Substitutions in a minibinder against a Tse2 domain protein

The target was the Tse2 ADP-ribosyltransferase toxin domain-containing protein from Aspergillus ochraceoroseus.

Target sequence: MANQFRDKTWRYRNVFVYFPKELFRIDDGPRIQVKVKSRYRRSGRGIEILSDRYGYVRPKALNPLTYQFPNGLSVHPNTARQQTFIKNYSGEALHIYSIPAGTMLPEKLLLVHDAEDHYSIQPRRHMRLREFHDTLIELFRRSSKCFTQDEWLAAYPEPTDQDDLKSY

Starting binder sequence: MSDLIDYLFDLYDYYQDKALYLLQNYGFTEESREAIQFYADAADDVFKMILALLGGDKEEFKENFEDFKELVKEHQ

In silico complex, binder last:
Amino acid sequence: MANQFRDKTWRYRNVFVYFPKELFRIDDGPRIQVKVKSRYRRSGRGIEILSDRYGYVRPKALNPLTYQFPNGLSVHPNTARQQTFIKNYSGEALHIYSIPAGTMLPEKLLLVHDAEDHYSIQPRRHMRLREFHDTLIELFRRSSKCFTQDEWLAAYPEPTDQDDLKSY
Amino acid sequence: MSDLIDYLFDLYDYYQDKALYLLQNYGFTEESREAIQFYADAADDVFKMILALLGGDKEEFKENFEDFKELVKEHQ
């Protein structure tokens, strides 16, 4: 049976080769970590990408009829929902990486708007999981600013995006 | 042979770029969805052939090639 992906309500919205708006990666460690299935993370919840039996990840966004989670690194706009999450975070290692609007993605990557306030950085072509991870690390190294929780809240005192209000 | 593998990578890139071009320029609509689906599926079938060749699996290559030919035939 085909997974309809809420076909009647269209889940997959747009694909970009650049950042159409400022987007943020929130991570509770000192570096970007793509959440892959492992001995520590064995369930589908929280997993961001799966590789095939040959270790390849694939560009699932290019066929919207069969598009499925998990398939990329999650990033989010500065919405009220993001503000609330960051304000209420109680751990010690929160890092927020900002990538500005207009930033070009490297040739190997796509950015997908696939739900209200959810964007996903995905492979543009089949590649090994390690290659995908390394390409993401380089993107964030070249193009992001990293904030602690307190630094981010000072720099972004108010939401600047309303994608979370379009969730009907 | 590297010539075949190079050709298949070029074909793969062509199909991927067509799917992306259609998505970006026309979006996913009743008019464009069939073409986007074909190009994305064709790219995936070509990549399976590439993997079979790189792994030296002639039977897998033959099977994947037959799947690819059937996909192209059904589209035309």

All structures and binding outcomes here were computed by a model, and none was measured.

1. A40G, F47K and L51M together gave weaker predicted binding than the starting design, which remained the template. In binder helix 2, A40 had rested against target N63, F47 against Y56 and H126, and L51 against Y56. The variant could not be placed reliably, so its contacts were unknown. Glycine tends to destabilize helices, and lysine put a positive charge near target R58, either of which may have hurt.

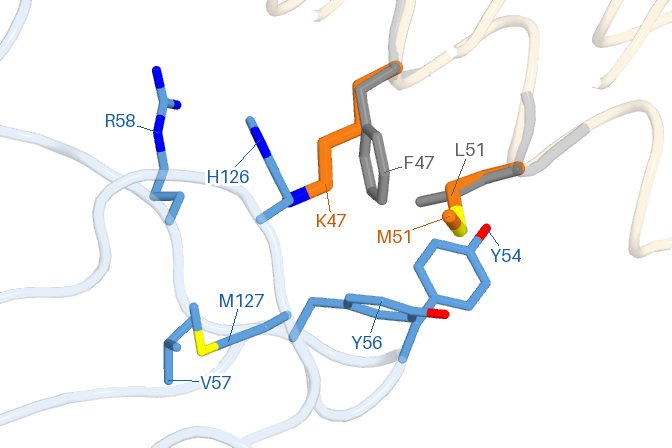
F47K and L51M overlaid on the earlier design's pose near target Y54, Y56, R58 and H126, with old side chains gray, new ones orange and target residues blue. Here and below, any dashes link polar atoms that lie close in one sampled model; the text follows the consensus of the predictions, so the two can differ.

2. D44E with F47S left predicted affinity about the same, and the template was kept. Binder E44 preserved the salt bridge to target R58 but not the hydrogen bond to H126. S47 traded aromatic packing for a hydrogen bond to R58. Binder Y12 lost its hydrogen bonds to H126, while binder F9 settled against Y56 and H126, perhaps compensating for the missing ring.

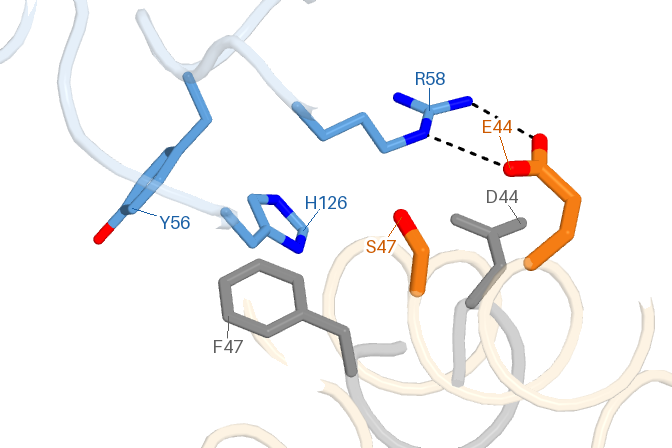
F47S and D44E beside target Y56, R58 and H126.

3. Q16K, F28L and I36V were computed to be unfavorable and were dropped. Binder Q16, in helix 1, had hydrogen-bonded to the backbone of target R124. F28, in the following loop, had lain against target W10, P64 and L65, while I36 only grazed L62 and P64. No dependable pose emerged, though a lysine beside target R124 and R125 could plausibly have been repelled.

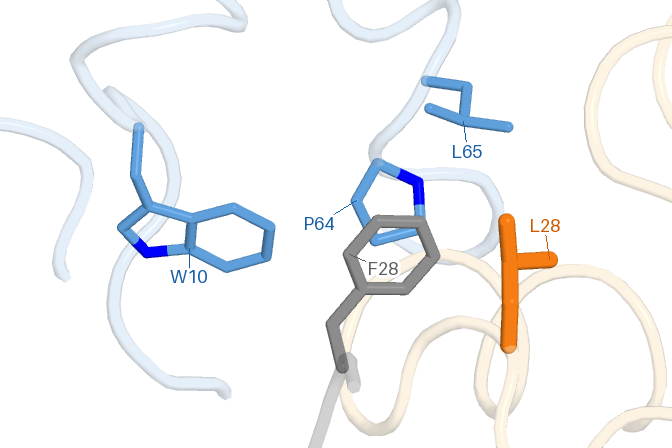
F28L overlaid on the earlier design's pose, with target W10, P64 and L65.

4. With Q24L and F28N, the modelled interaction got much stronger, and this became the template. Near the end of binder helix 1, Q24 had only brushed the target, whereas L24 packed against V17, a natural partner for a nonpolar side chain. N28 gave up the phenylalanine's contacts but packed on target Y12 and hydrogen-bonded to its backbone. Binder L23 also reached target Y12, although binder D17 lost its salt bridge to R124. Either substitution, or both, could have supplied the gain.

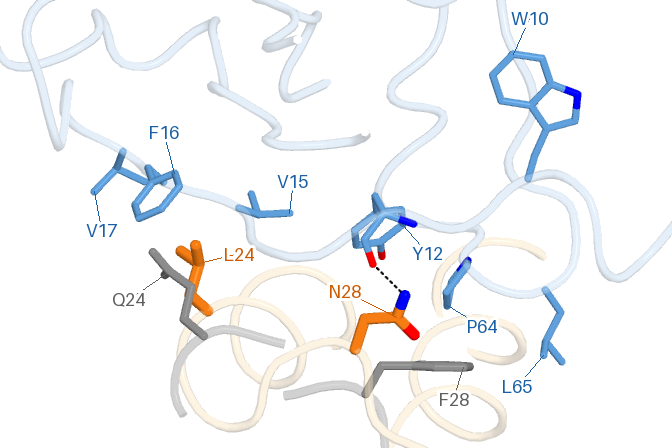
F28N and Q24L with target W10, Y12, V17, P64 and L65.

5. Predicted affinity was far lower with Q37M, F47W and L51V, so the template stood. Binder Q37, in helix 2, had hydrogen-bonded to target T66 and the backbone of L65. Methionine could do neither and kept only the packing on L65. W47 still covered target Y56 and H126 and added R58, but the shorter V51 held Y54 without reaching Y56. The binder's packing on target Y12 also disappeared, so the damage may have been spread across the interface.

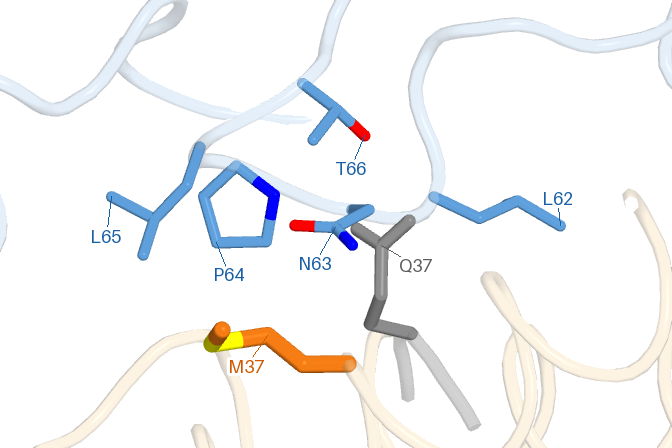
Q37M beside target residues L62 through T66.

6. L20Y, L23E and Q37N made predicted binding much weaker and were discarded. Binder L20 had sat against target L62, L110 and R124, and L23 against target Y12, V15 and L62. The model found no trustworthy arrangement for the variant. A bulky ring and a charge on this largely hydrophobic patch were plausible liabilities, and N37 may have been too short for the glutamine's hydrogen bonds.

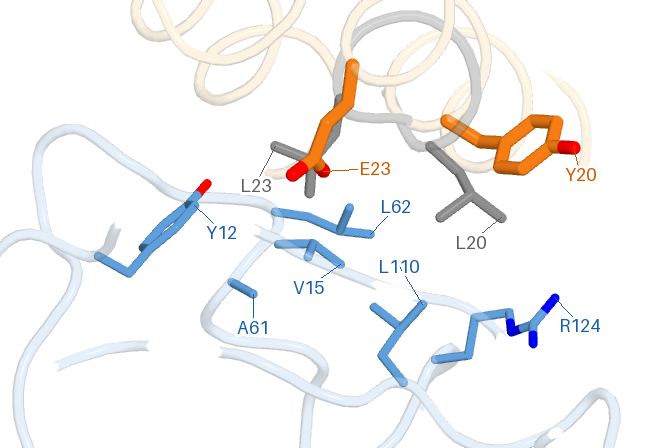
L23E and L20Y overlaid on the earlier design's pose, with target Y12, V15, L62, L110 and R124.

7. The combination of L24I, D44E and F47V was far inferior by the score and was not kept. It altered the binder's contacts with target V17 at one end of the interface and with Y56, R58 and H126 at the other. The pose was too uncertain to show what survived. Isoleucine and valine branch close to the backbone and may have fitted these helical sites poorly.

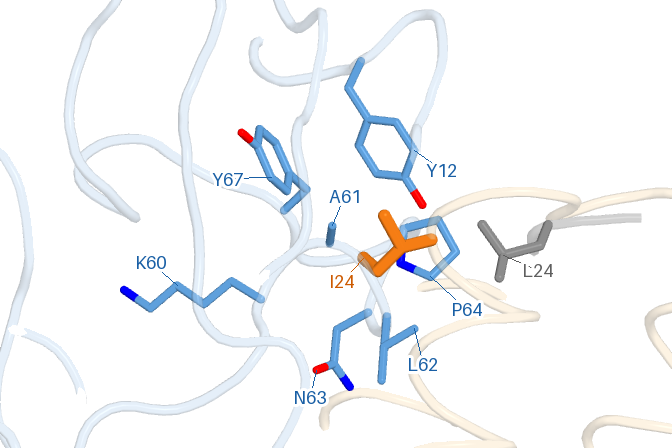
L24I overlaid on the earlier design's pose, with target Y12, L62, N63 and P64.

8. T29I, R33A and K48D raised predicted affinity and gave a new template. In binder helix 2, K48 had had no steady partner, whereas D48 formed a salt bridge with target R58, a sensible charge match. R33 had packed on target P64 and L65; the small A33 packed on W10 and L65. Binder L23 and I36 also met W10, which the loop residue I29 only skimmed. The set came out ahead even though binder D13 and D17 lost salt bridges to target R125.

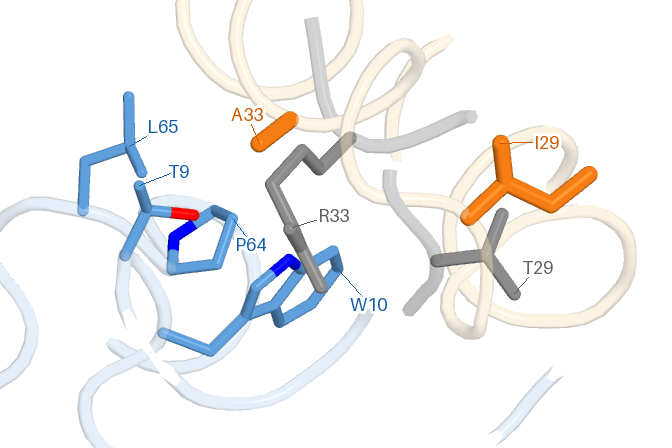
R33A and T29I near target W10, P64 and L65.

9. F9Q, Q16N and L51M were computed to be favorable, and all were carried into the template. Binder position 9 had no lasting target contact before or after. N16 kept the hydrogen bond to the backbone of target R124 but stopped packing on R125, and M51 covered Y54 and Y56 as leucine had. Binder D13 and D17 regained their salt bridges to R125, and A19 met target L62. The shorter amide may have made room for R125, although it was never tested alone.

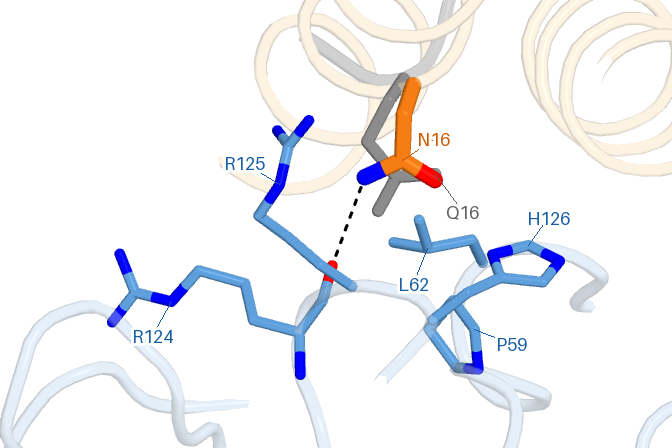
Q16N with target L62, R124, R125 and H126.

10. After G27Q, D44Y and F47L, the modelled interaction got much weaker, and the template was unchanged. Binder Y44 packed on target R58 and hydrogen-bonded to the backbone of P59, but gave up the aspartate's salt bridge to R58 and hydrogen bond to H126. L47 no longer reached target Y56, and Q27 in the loop found no stable partner. The binder shifted, and its Y12 lost a hydrogen bond to H126. A large neutral ring probably served R58 less well than a compact acid.

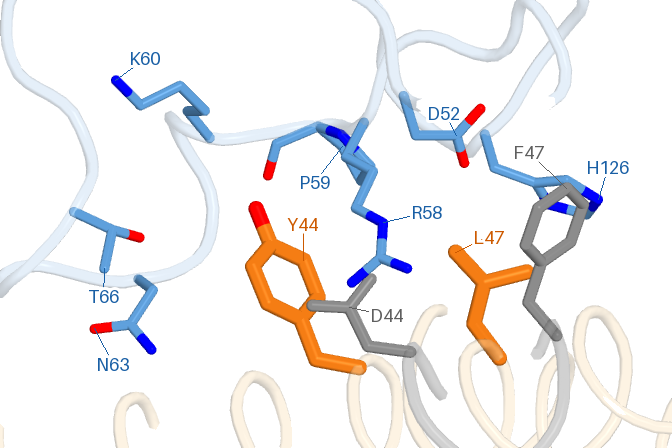
D44Y and F47L with target R58, P59 and H126.

11. L20A, G55K and F61Y made no real difference to predicted binding and were not adopted. Binder A20 still touched target R124 but no longer L62 or L110. Binder L24 picked up target V15 and L110, D17 bridged to R124, and K55, at the end of helix 2, packed on Y54. Position 61 in helix 3 remained out of steady contact. The added contacts may have offset the smaller side chain at 20.

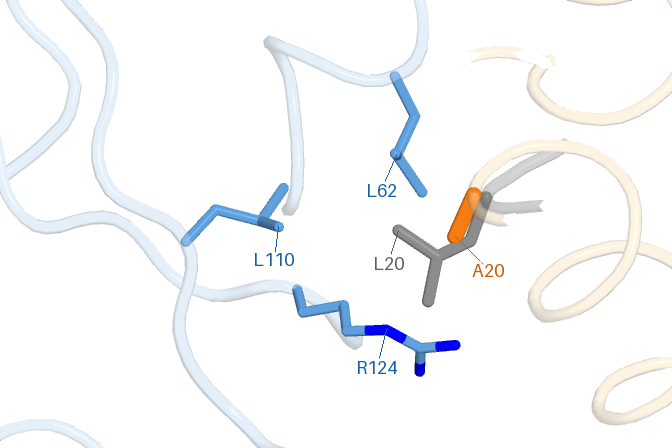
L20A facing target L62, L110 and R124.

12. S2K, L20A and I36R were inferior by the score, leaving the template in place. This time binder A20 kept only target L62, and position 2 had no steady contact either way. R36 packed on target P64 as isoleucine had, but binder L23 and A33 both lost W10, and A33 also lost L65. Since L20A had been tolerated in round 11, a long charged residue beside this hydrophobic cluster was a reasonable, unproven suspect.

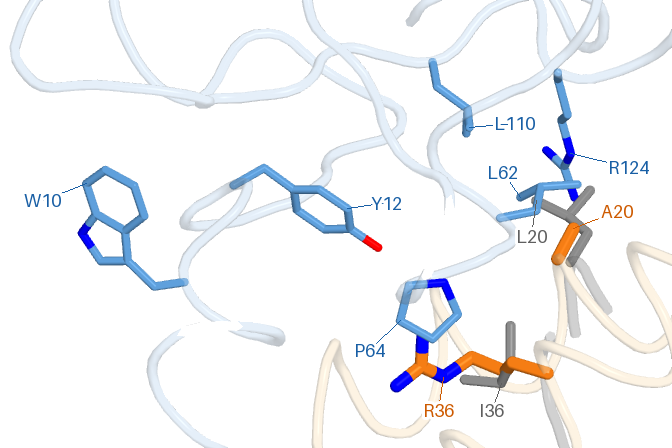
L20A and I36R with target W10, L62, P64, L110 and R124.

13. Predicted binding was weaker with N16Q, A19M and D48E, and they were set aside. Binder Q16 kept the hydrogen bond to the backbone of target R124, and M19 still touched L62. E48 even added a salt bridge to target R53 and a hydrogen bond to Y54 while holding R58. Binder L20 lost target L110 and A40 lost L62, hinting that methionine crowded that area, but the contacts did not clearly explain the decline.

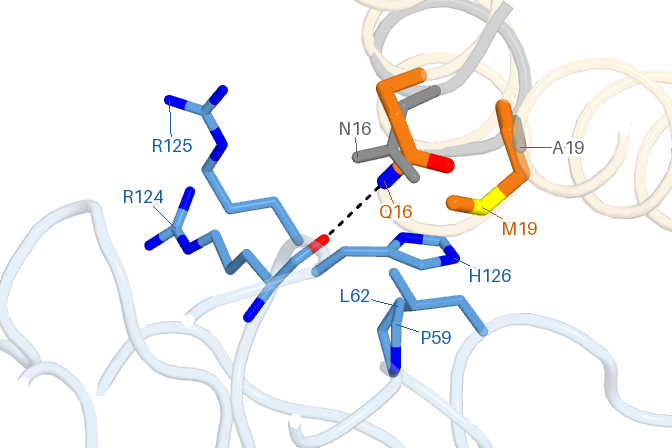
N16Q and A19M near target L62, R124 and R125.

14. D13Q, D48M and E60W lowered predicted affinity, so the template stayed. Each removed a binder acid paired with a target arginine: D13 with R125, D48 with R58, and E60, in helix 3, with R53. Q13 and W60 made no persistent contacts, and M48 only brushed Y54 and R58. Binder D17 also let go of R125. Lost charge pairing was the simplest reading, though no single acid could be blamed.

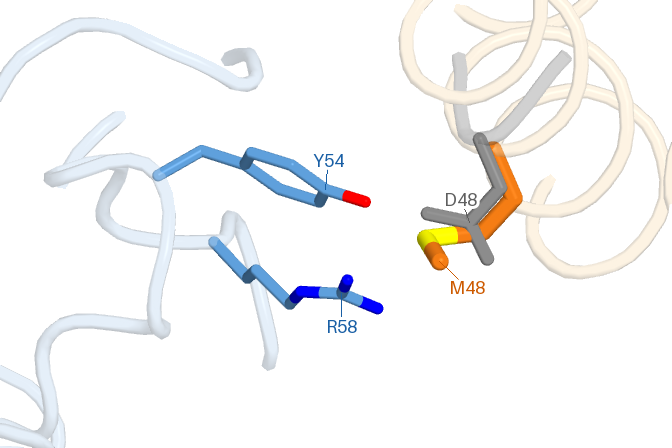
D48M beside target Y54 and R58.

15. D44E with F47V was computed to be strongly unfavorable and was rejected. Binder E44 again held target R58 without the hydrogen bond to H126, while V47 touched R58 and H126 but not Y56. Binder Y12 lost a hydrogen bond to H126 too. Round 2 had tolerated E44 with a small residue at 47, but there S47 hydrogen-bonded to R58 and binder F9 covered Y56. With valine at 47 and glutamine at 9, that compensation was presumably unavailable.

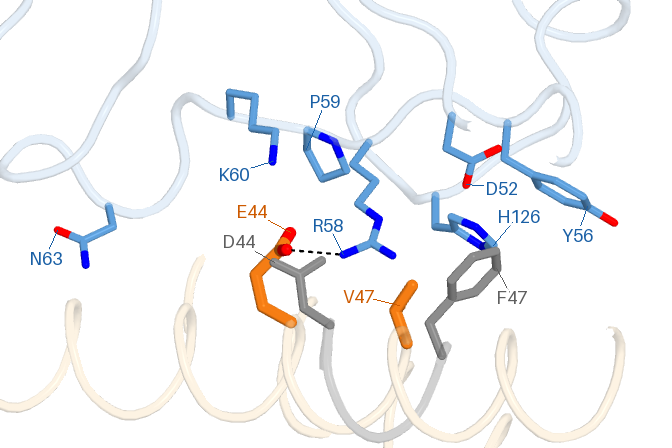
F47V and D44E with target Y56, R58 and H126.

16. D41E and E66K left the modelled interaction essentially unchanged, and the template was retained. In binder helix 2, the longer E41 hydrogen-bonded to target N63, which D41 had scarcely reached. Position 66 in helix 3 had no regular contact with either charge. Binder L20 lost target L110, and the new hydrogen bond brought no evident net benefit.

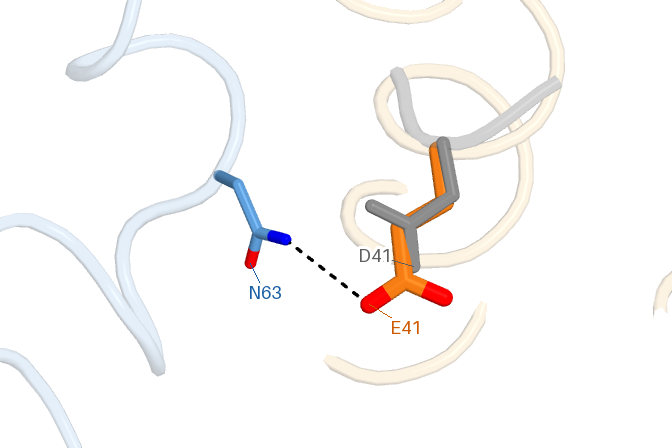
D41E next to target N63.

The best design was the round 9 template, carrying F9Q, Q16N, Q24L, F28N, T29I, R33A, K48D and L51M. Its predicted binding was far stronger than the starting design's, and its interface was modelled with confidence.

Final binder sequence: MSDLIDYLQDLYDYYNDKALYLLLNYGNIEESAEAIQFYADAADDVFDMIMALLGGDKEEFKENFEDFKELVKEHQ

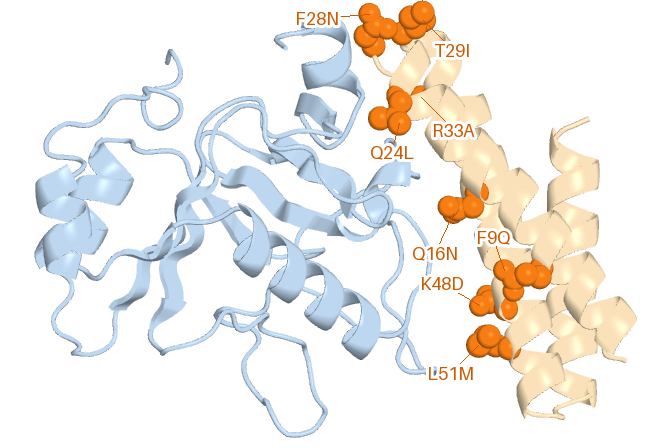
The whole final complex, with the target pale blue, the binder pale orange and side chains that differ from the start shown as orange spheres.

Substitutions always came in groups, so the preferences at single positions were inferences. The predictions favored binder acids facing the target's arginines: D13 and D17 for R125, D44 and D48 for R58, and E60 for R53. Around target H126, they favored hydrogen bonds from binder Y12 and D44, with a small amide at 16 for the nearby R124 backbone. An aromatic F47 and a long nonpolar M51 covered target Y56 and its neighbors.

On the hydrophobic patch of target W10, V15, V17, L62, P64, L65 and L110, the predictions favored binder leucines at 20, 23 and 24, isoleucine at 36 and alanines at 19, 33 and 40, although position 20 tolerated alanine in one setting. Glutamine at 37 and asparagine at 28 were also part of the best design.

The changes to avoid, going by the predictions, were stripping the acids, placing charge at binder positions 23 or 36, adding bulk at 19, 20 or 44, and giving up F47 when nothing else covered target Y56.